Biochemist: The target is bacterial thioredoxin: MSDKIANLTNDTFKSTISSATPTLVDFWAPWCGPCKAIAPILEELATELDGKVKITKVNVDDNDAISAEYGIRAIPTMLLFKGGQLVEQFVGMQPKASLKEKLLAKI

The starting binder is a nanobody, numbered sequentially along its chain: QVQLQESGGGLVQAGGSLRLSCAASGRTFLIYATGWFRQAPGKEREFVTAINWISGSTNYADSVKGRFTISRDNAKNTAYLQMNSLKPEDTAVYYCAGTASVTYGSEEDYGYWGQGTQVTVSS

Predicted complex (target, then binder):
């Protein structure tokens, strides 16, 4: 488990996504198999993109206000923010290379 | 929180029909798919069928294909399992389950579970 991936809550979400550093938010749950499968990919990317893209998580069972606001209907779903604005959405499983390429294209 | 409640179970003669309901309440926007599972005495719980809440796509275990039909009513937050041509082998506790996971073909994909309803098929 990496200390580089912050777990966001209702209280910390807005300030975190408003940062100048682009922020990827992974919506997940502990019981979600595909969410667990993508987690190692996100850990690798958190290290590789340190300082370029901030990788974070929101547990949908604990933080339903955020999930409702952004219409999260399926997990894993990742949202990319720049300066508080949603600029990209990734639904479901994502190959590491594809995800990394898309993230770098948006920074 | 998502709450799921099954209803419609009971005793039925072989060859008969029964319709189960799975009513969802609470944070129902977290339900991407609803599944039905069953557990006979002394056996492991097994997948029966699932429906995607958005697309309406369905999947069935081979043992129930052609006899069981899953459906949903989005306005009522309720999924239904129509069971026709029932056999004694269909006797089990039937559980409805819900998930936000993009995969929903196995028990491990489901995070929300009902209490179960007994279905008994007599010969």
């Amino acid at each position: 488990m990496s200390d580089k991936i912050a777990n966001l809550t209702n209280d910390t979400f807005k300030s975190t996504i408003s940062s100048a550093t682009p922020t990827l938010v992974d919506f997940w749950a502990p019981w979600c198999g595909p969410c667990k499968a993508i987690a190692p990919i996100l850990e690798e990317l958190a290290t590789e993109l340190d300082g370029k893209v901030k990788i974070t998580k929101v547990n949908v069972d604990d933080n339903d206000a955020i999930s409702a606001e952004y219409g999260i209907r399926a997990i894993p779903t990742m949202l990319l923010f720049k300066g508080g604005q949603l600029v990209e959405q990734f639904v479901g499983m994502q190959p590491k290379a594809s995800l990394k390429e898309k993230l770098l294209a948006k920074i | 929180q998502v709450q799921l409640q099954e209803s419609g179970g009971g005793l039925v003669q072989a060859g008969g029909s029964l319709r189960l309901s799975c009513a969802a309440s609470g944070r129902t926007f977290l339900i991407y798919a609803t599944g039905w599972f069953r557990q006979a005495p002394g056996k492991e719980r097994e997948f029966v069928t699932a429906i995607n809440w958005i697309s309406g796509s369905t999947n069935y275990a081979d043992s129930v294909k052609g006899r069981f039909t899953i459906s949903r009513d989005n306005a009522k937050n309720t999924a239904y399992l129509q069971m026709n041509s029932l056999k004694p082998e269909d006797t089990a506790v039937y559980y409805c389950a819900g998930t936000a996971s993009v995969t929903y073909g196995s028990e491990e994909d489901y995070g929300y579970w009902g209490q179960g309803t007994q279905v008994t098929v007599s010969s």

Where do they meet?

Structural biologist: The binder's CDR3 lies against target loop residues W31 and I75 and nearby P34. Its CDR1 reaches the target's V60, acidic D61 and D64, and basic R73. Every structure and change in binding here is computed, not measured.

Biochemist: Binder A100, in CDR3, rests on target I75 and shares a backbone hydrogen bond with it. Is predicted binding lower or higher after A100M?

Structural biologist: Higher, so this becomes the current lead. Methionine keeps those contacts and reaches target V60, I72 and R73, probably filling a largely hydrophobic space that alanine leaves open. Binder T99 also settles against target W31.

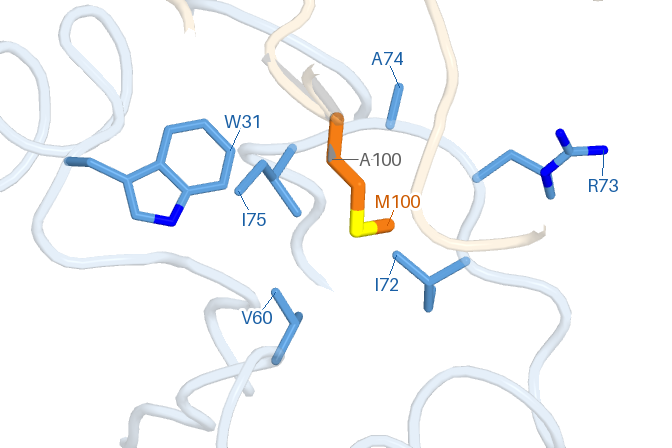
A100M with target W31, V60, I72, R73, A74 and I75; old side chains are gray, new ones orange and target residues blue. Here and below, any dashes link polar atoms that lie close in one sampled model; a bond that most other predictions lack is treated as absent in the text.

Biochemist: Binder Y110, also in CDR3, grazes target W31. What does Y110V do to predicted binding?

Structural biologist: It weakens it greatly, leaving no reliable pose. So light a contact doesn't explain that; perhaps the ring supports CDR3 itself.

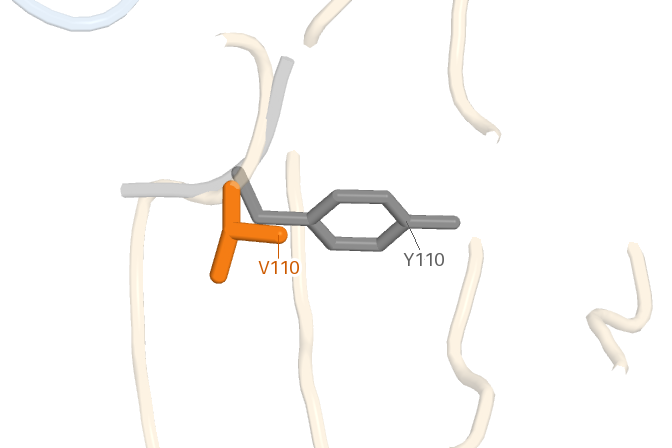
Y110V, with no target residue near enough to draw.

Biochemist: In CDR3, S101 brushes target W31, C32, P34 and I75, while G111 brushes W31. How does modelled binding shift, if at all, with S101T+G111P?

Structural biologist: It hardly shifts, so the current lead stays. Both new residues rest on target W31, but binder T99 and Y112 lose it, and Y112 loses its hydrogen bond to target D61. Gains and losses may cancel.

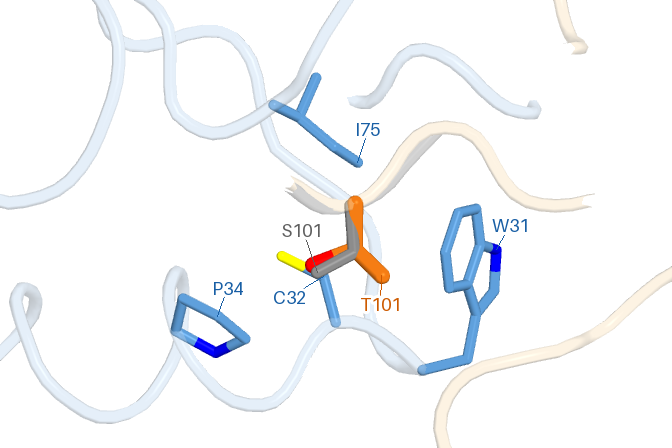
S101T with target W31, C32, P34 and I75.

Biochemist: Take binder G111 alone, with its faint contact to target W31. Tell me plainly whether G111M is predicted to help or harm.

Structural biologist: Harm, and no dependable pose emerges. A long side chain may be hard to accommodate there.

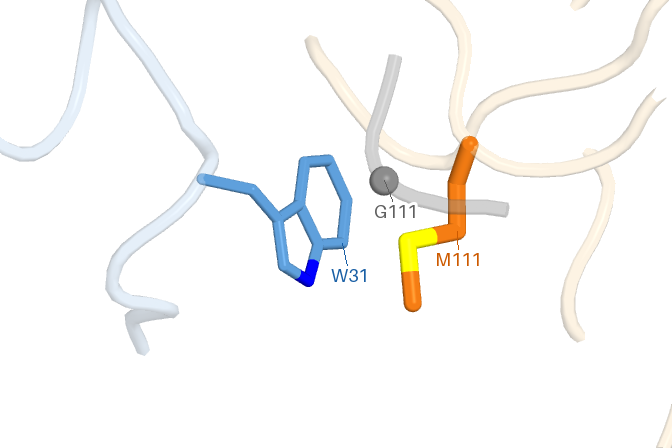
G111M with target W31.

Biochemist: Binder F29, in CDR1, lies on target D64 and A68, and its backbone hydrogen-bonds to R73. Suppose it becomes F29D. What happens to predicted binding?

Structural biologist: It decreases, and the placement becomes uncertain. A carboxylate beside target D64 could be repelled.

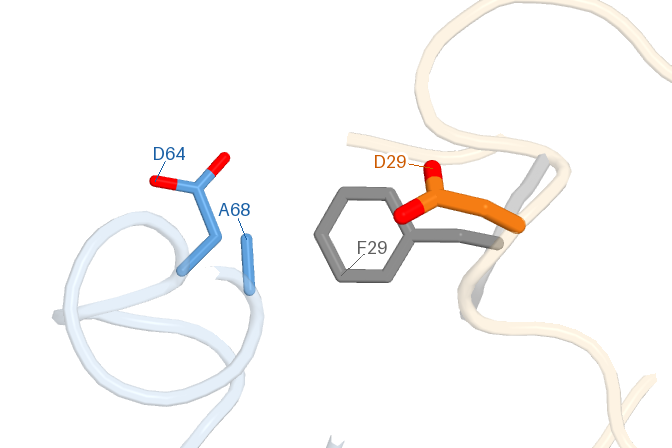
F29D with target D64 and A68.

Biochemist: Back to binder S101, which skims target W31, C32, P34 and I75. Weaker or stronger in the model with S101G?

Structural biologist: Much weaker, without a convincing pose. Glycine may loosen the loop between binder M100 and V102, whose backbones both bond to target I75.

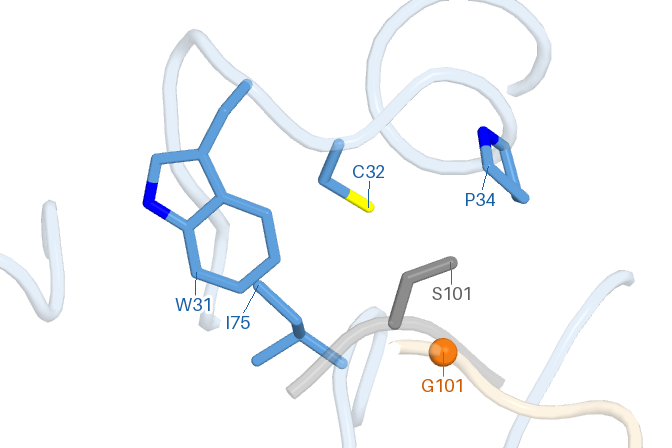
S101G with target W31, C32, P34 and I75.

Biochemist: Binder D109, in CDR3, only just reaches target W31 and P34. Is computed binding lower or higher after D109L?

Structural biologist: Far lower, with no trustworthy pose. Its contacts offer little explanation, though aspartates often brace loops through hydrogen bonds that leucine's side chain cannot make.

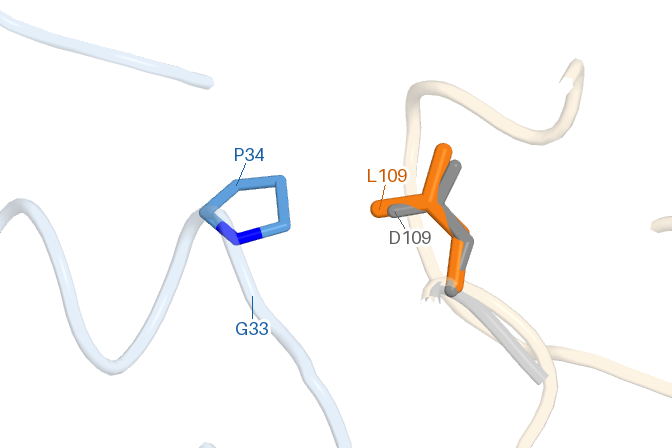
D109L with target G33 and P34.

Biochemist: What does G111I, replacing the binder glycine that grazes target W31, do to predicted binding?

Structural biologist: It weakens it. Isoleucine packs against target W31, and binder I54 and V102 gain contacts with target R73 and I75. But binder F29, T99 and M100 lose target D64, W31 and V60, respectively. The bulk seems to displace existing packing.

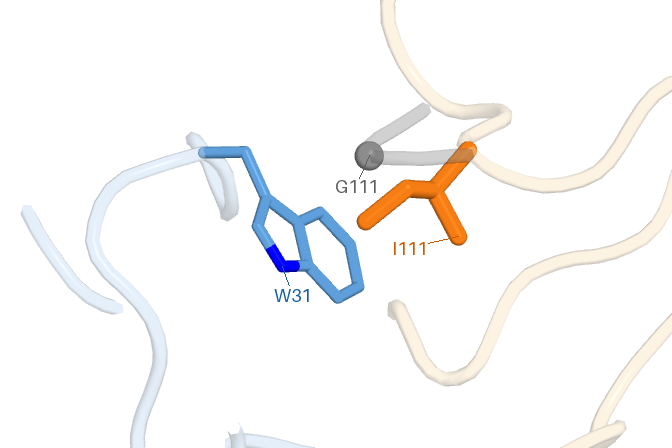
G111I with target W31.

Biochemist: Binder L30, in CDR1, now lightly touches target V60, and T99, in CDR3, leans on target W31. How does modelled binding shift with L30F+T99V?

Structural biologist: Sharply downward, and the pose is unresolved. The larger ring or the lost hydroxyl might be responsible; this step can't separate them.

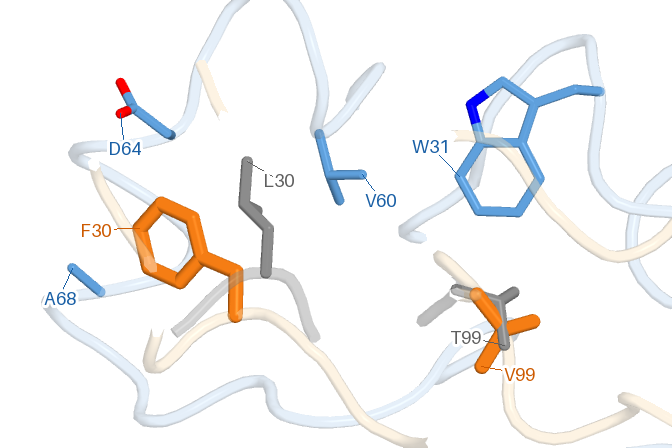
L30F+T99V laid onto the earlier design's pose, with target W31, V60, D64 and A68.

Biochemist: Is Y110D, at the binder tyrosine skimming target W31, expected to help or harm?

Structural biologist: Harm, severely, with no reliable placement. Neither a small hydrophobe nor an acid replaces this tyrosine, which fits a structural role for its ring.

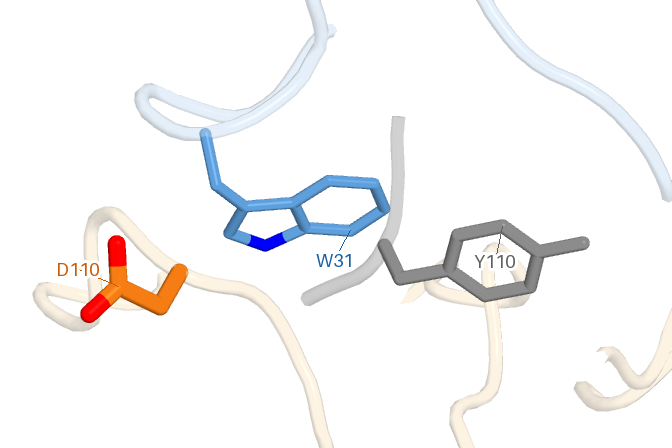
Y110D laid onto the earlier design's pose, with target W31.

Biochemist: Suppose S101W replaces the binder serine's light contacts with target W31, C32, P34 and I75. What happens to predicted binding?

Structural biologist: It drops steeply, and no pose is convincing. Tryptophan is probably too large for that corner.

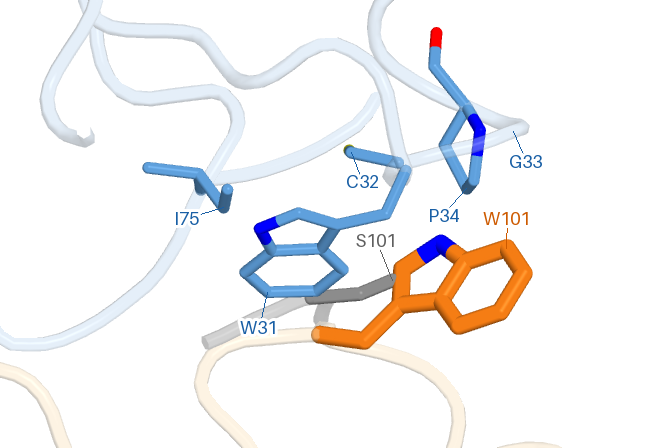
S101W with target W31, C32, G33, P34 and I75.

Biochemist: Binder F29 packs against target D64 and A68 and bonds to R73 through its backbone; I54, in CDR2, grazes R73. Predicted weaker or stronger with F29S+I54D?

Structural biologist: Stronger, and both edits enter the current lead. S29 gives up the packing but keeps the backbone bond, D54 forms a salt bridge with target R73, and binder V102 gains target A74. The charge pairing is a plausible cause, though neither edit is tested alone.

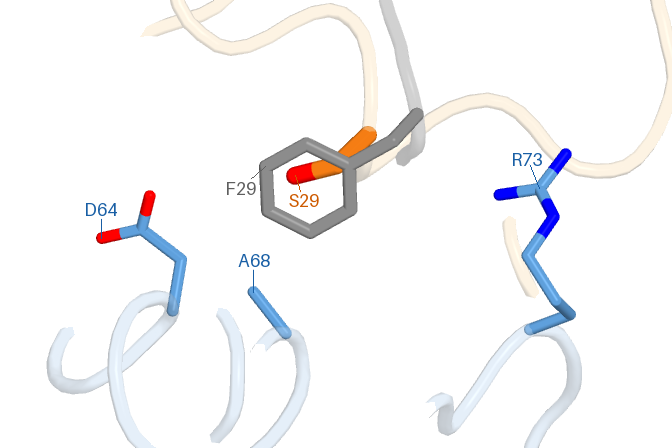
F29S with target D64, A68 and R73.

Biochemist: Binder R27, in CDR1, packs and forms a salt bridge with target D64, and hydrogen-bonds to the D61 backbone. Is predicted binding lower or higher after R27K?

Structural biologist: Higher, so it joins the current lead. Lysine keeps both D64 interactions, though the D61 bond is absent here, and binder M100 picks up target A74. The contacts don't clearly explain the gain.

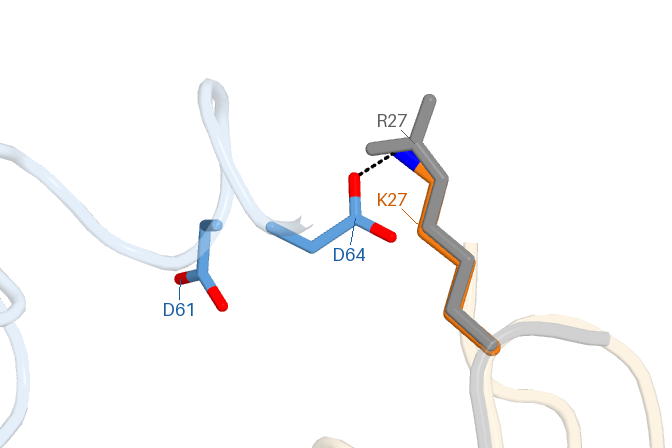
R27K with target D61 and D64.

Biochemist: Binder S29 and D54 both hold target R73, by backbone bond and salt bridge. What does S29N+D54N do to modelled binding?

Structural biologist: It weakens it. N29 merely brushes target D64 and A68, and neutral N54 scarcely reaches R73. Both holds on the arginine disappear, and either could matter.

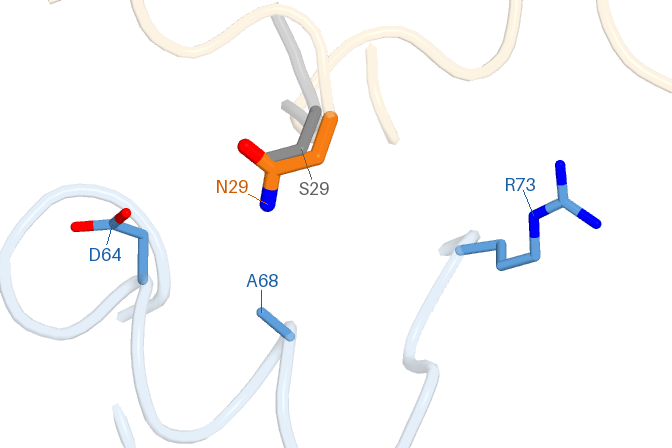
S29N with target D64, A68 and R73.

Biochemist: Binder S101 still sits lightly against target W31, C32, P34 and I75. How does computed binding shift with S101N?

Structural biologist: Downward. Asparagine packs against target W31 and P34, but binder V102 loses P34. It may be crowding its neighbor.

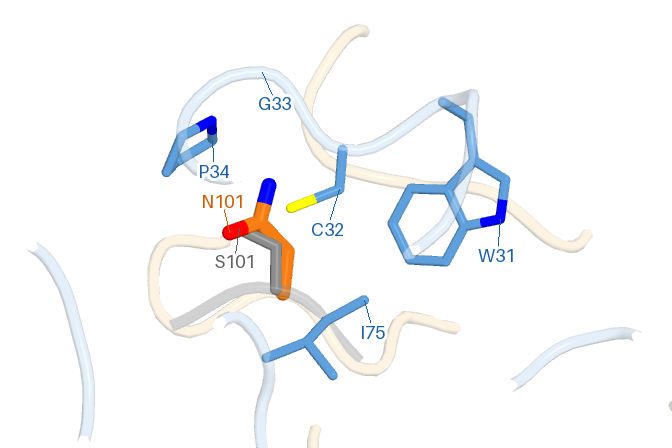
S101N with target W31, C32, G33, P34 and I75.

Biochemist: And S101F, replacing the same serine and its faint contacts: predicted to help or harm?

Structural biologist: Harm, greatly, leaving the pose in doubt. As with tryptophan, there seems to be no room for a ring.

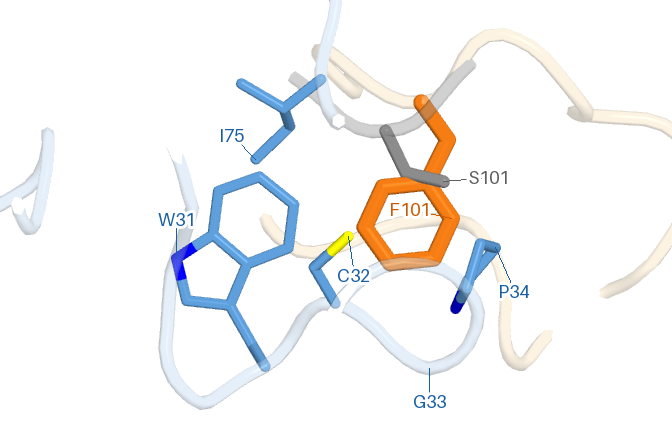
S101F with target W31, C32, G33, P34 and I75.

Biochemist: Binder V102, in CDR3, touches target P34, A74, I75 and G92, with a backbone bond to I75. What happens to predicted binding with V102L?

Structural biologist: It increases, giving a new current lead. Leucine keeps the bond and target A74, trading the other packing for V91. Binder M100 and S101 now rest on target W31. Longer hydrophobic reach may seat the loop better.

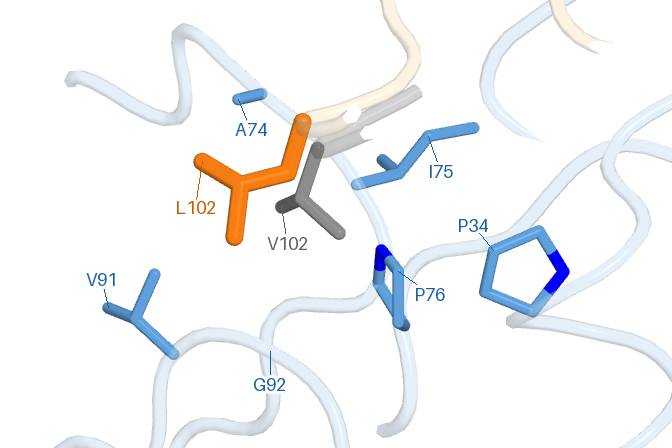
V102L with target P34, A74, I75, P76, V91 and G92.

Biochemist: Binder D54 pairs with target R73, and S101 rests on target W31. Weaker or stronger in the model with D54L+S101N?

Structural biologist: Much weaker. N101 still meets target W31 and binder L102 gains target I75, but L54 makes no lasting contact. S101N alone hurt less in an earlier design, suggesting that losing the salt bridge adds to the damage.

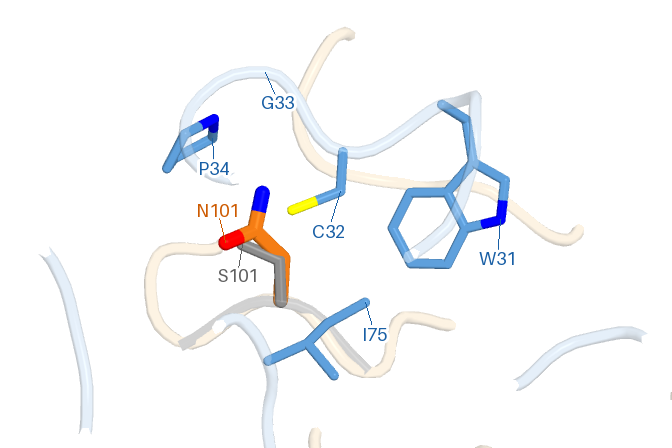
S101N with target W31, C32, G33, P34 and I75.

Biochemist: Which design comes out best overall?

Structural biologist: The one carrying R27K+F29S+I54D+A100M+V102L, with a confidently modelled interface and far better predicted binding than the start: QVQLQESGGGLVQAGGSLRLSCAASGKTSLIYATGWFRQAPGKEREFVTAINWDSGSTNYADSVKGRFTISRDNAKNTAYLQMNSLKPEDTAVYYCAGTMSLTYGSEEDYGYWGQGTQVTVSS

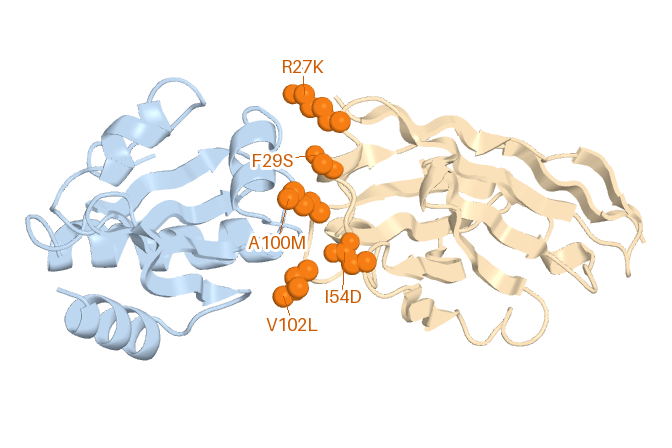
The final complex, with the target pale blue, the binder pale orange and side chains that differ from the start as orange spheres.

Biochemist: So what does this target want from a binder?

Structural biologist: The predictions favor longer hydrophobic side chains at binder positions 100 and 102, with both backbones bonded to target I75. Methionine covers target W31, V60, I72, R73 and I75, while leucine reaches A74 and V91. Binder T99, S101 and Y112 also surround target W31.

They favor complementary charges too: lysine at binder 27 for target D64, and aspartate at 54 for target R73, which the backbones of binder S29 and I31 also hold.

They disfavor an acid at binder 29, long or branched side chains at 111, and replacing D109 or Y110 despite their slight contacts. Position 101 suits serine, or possibly threonine, while glycine, asparagine and aromatic rings are best avoided.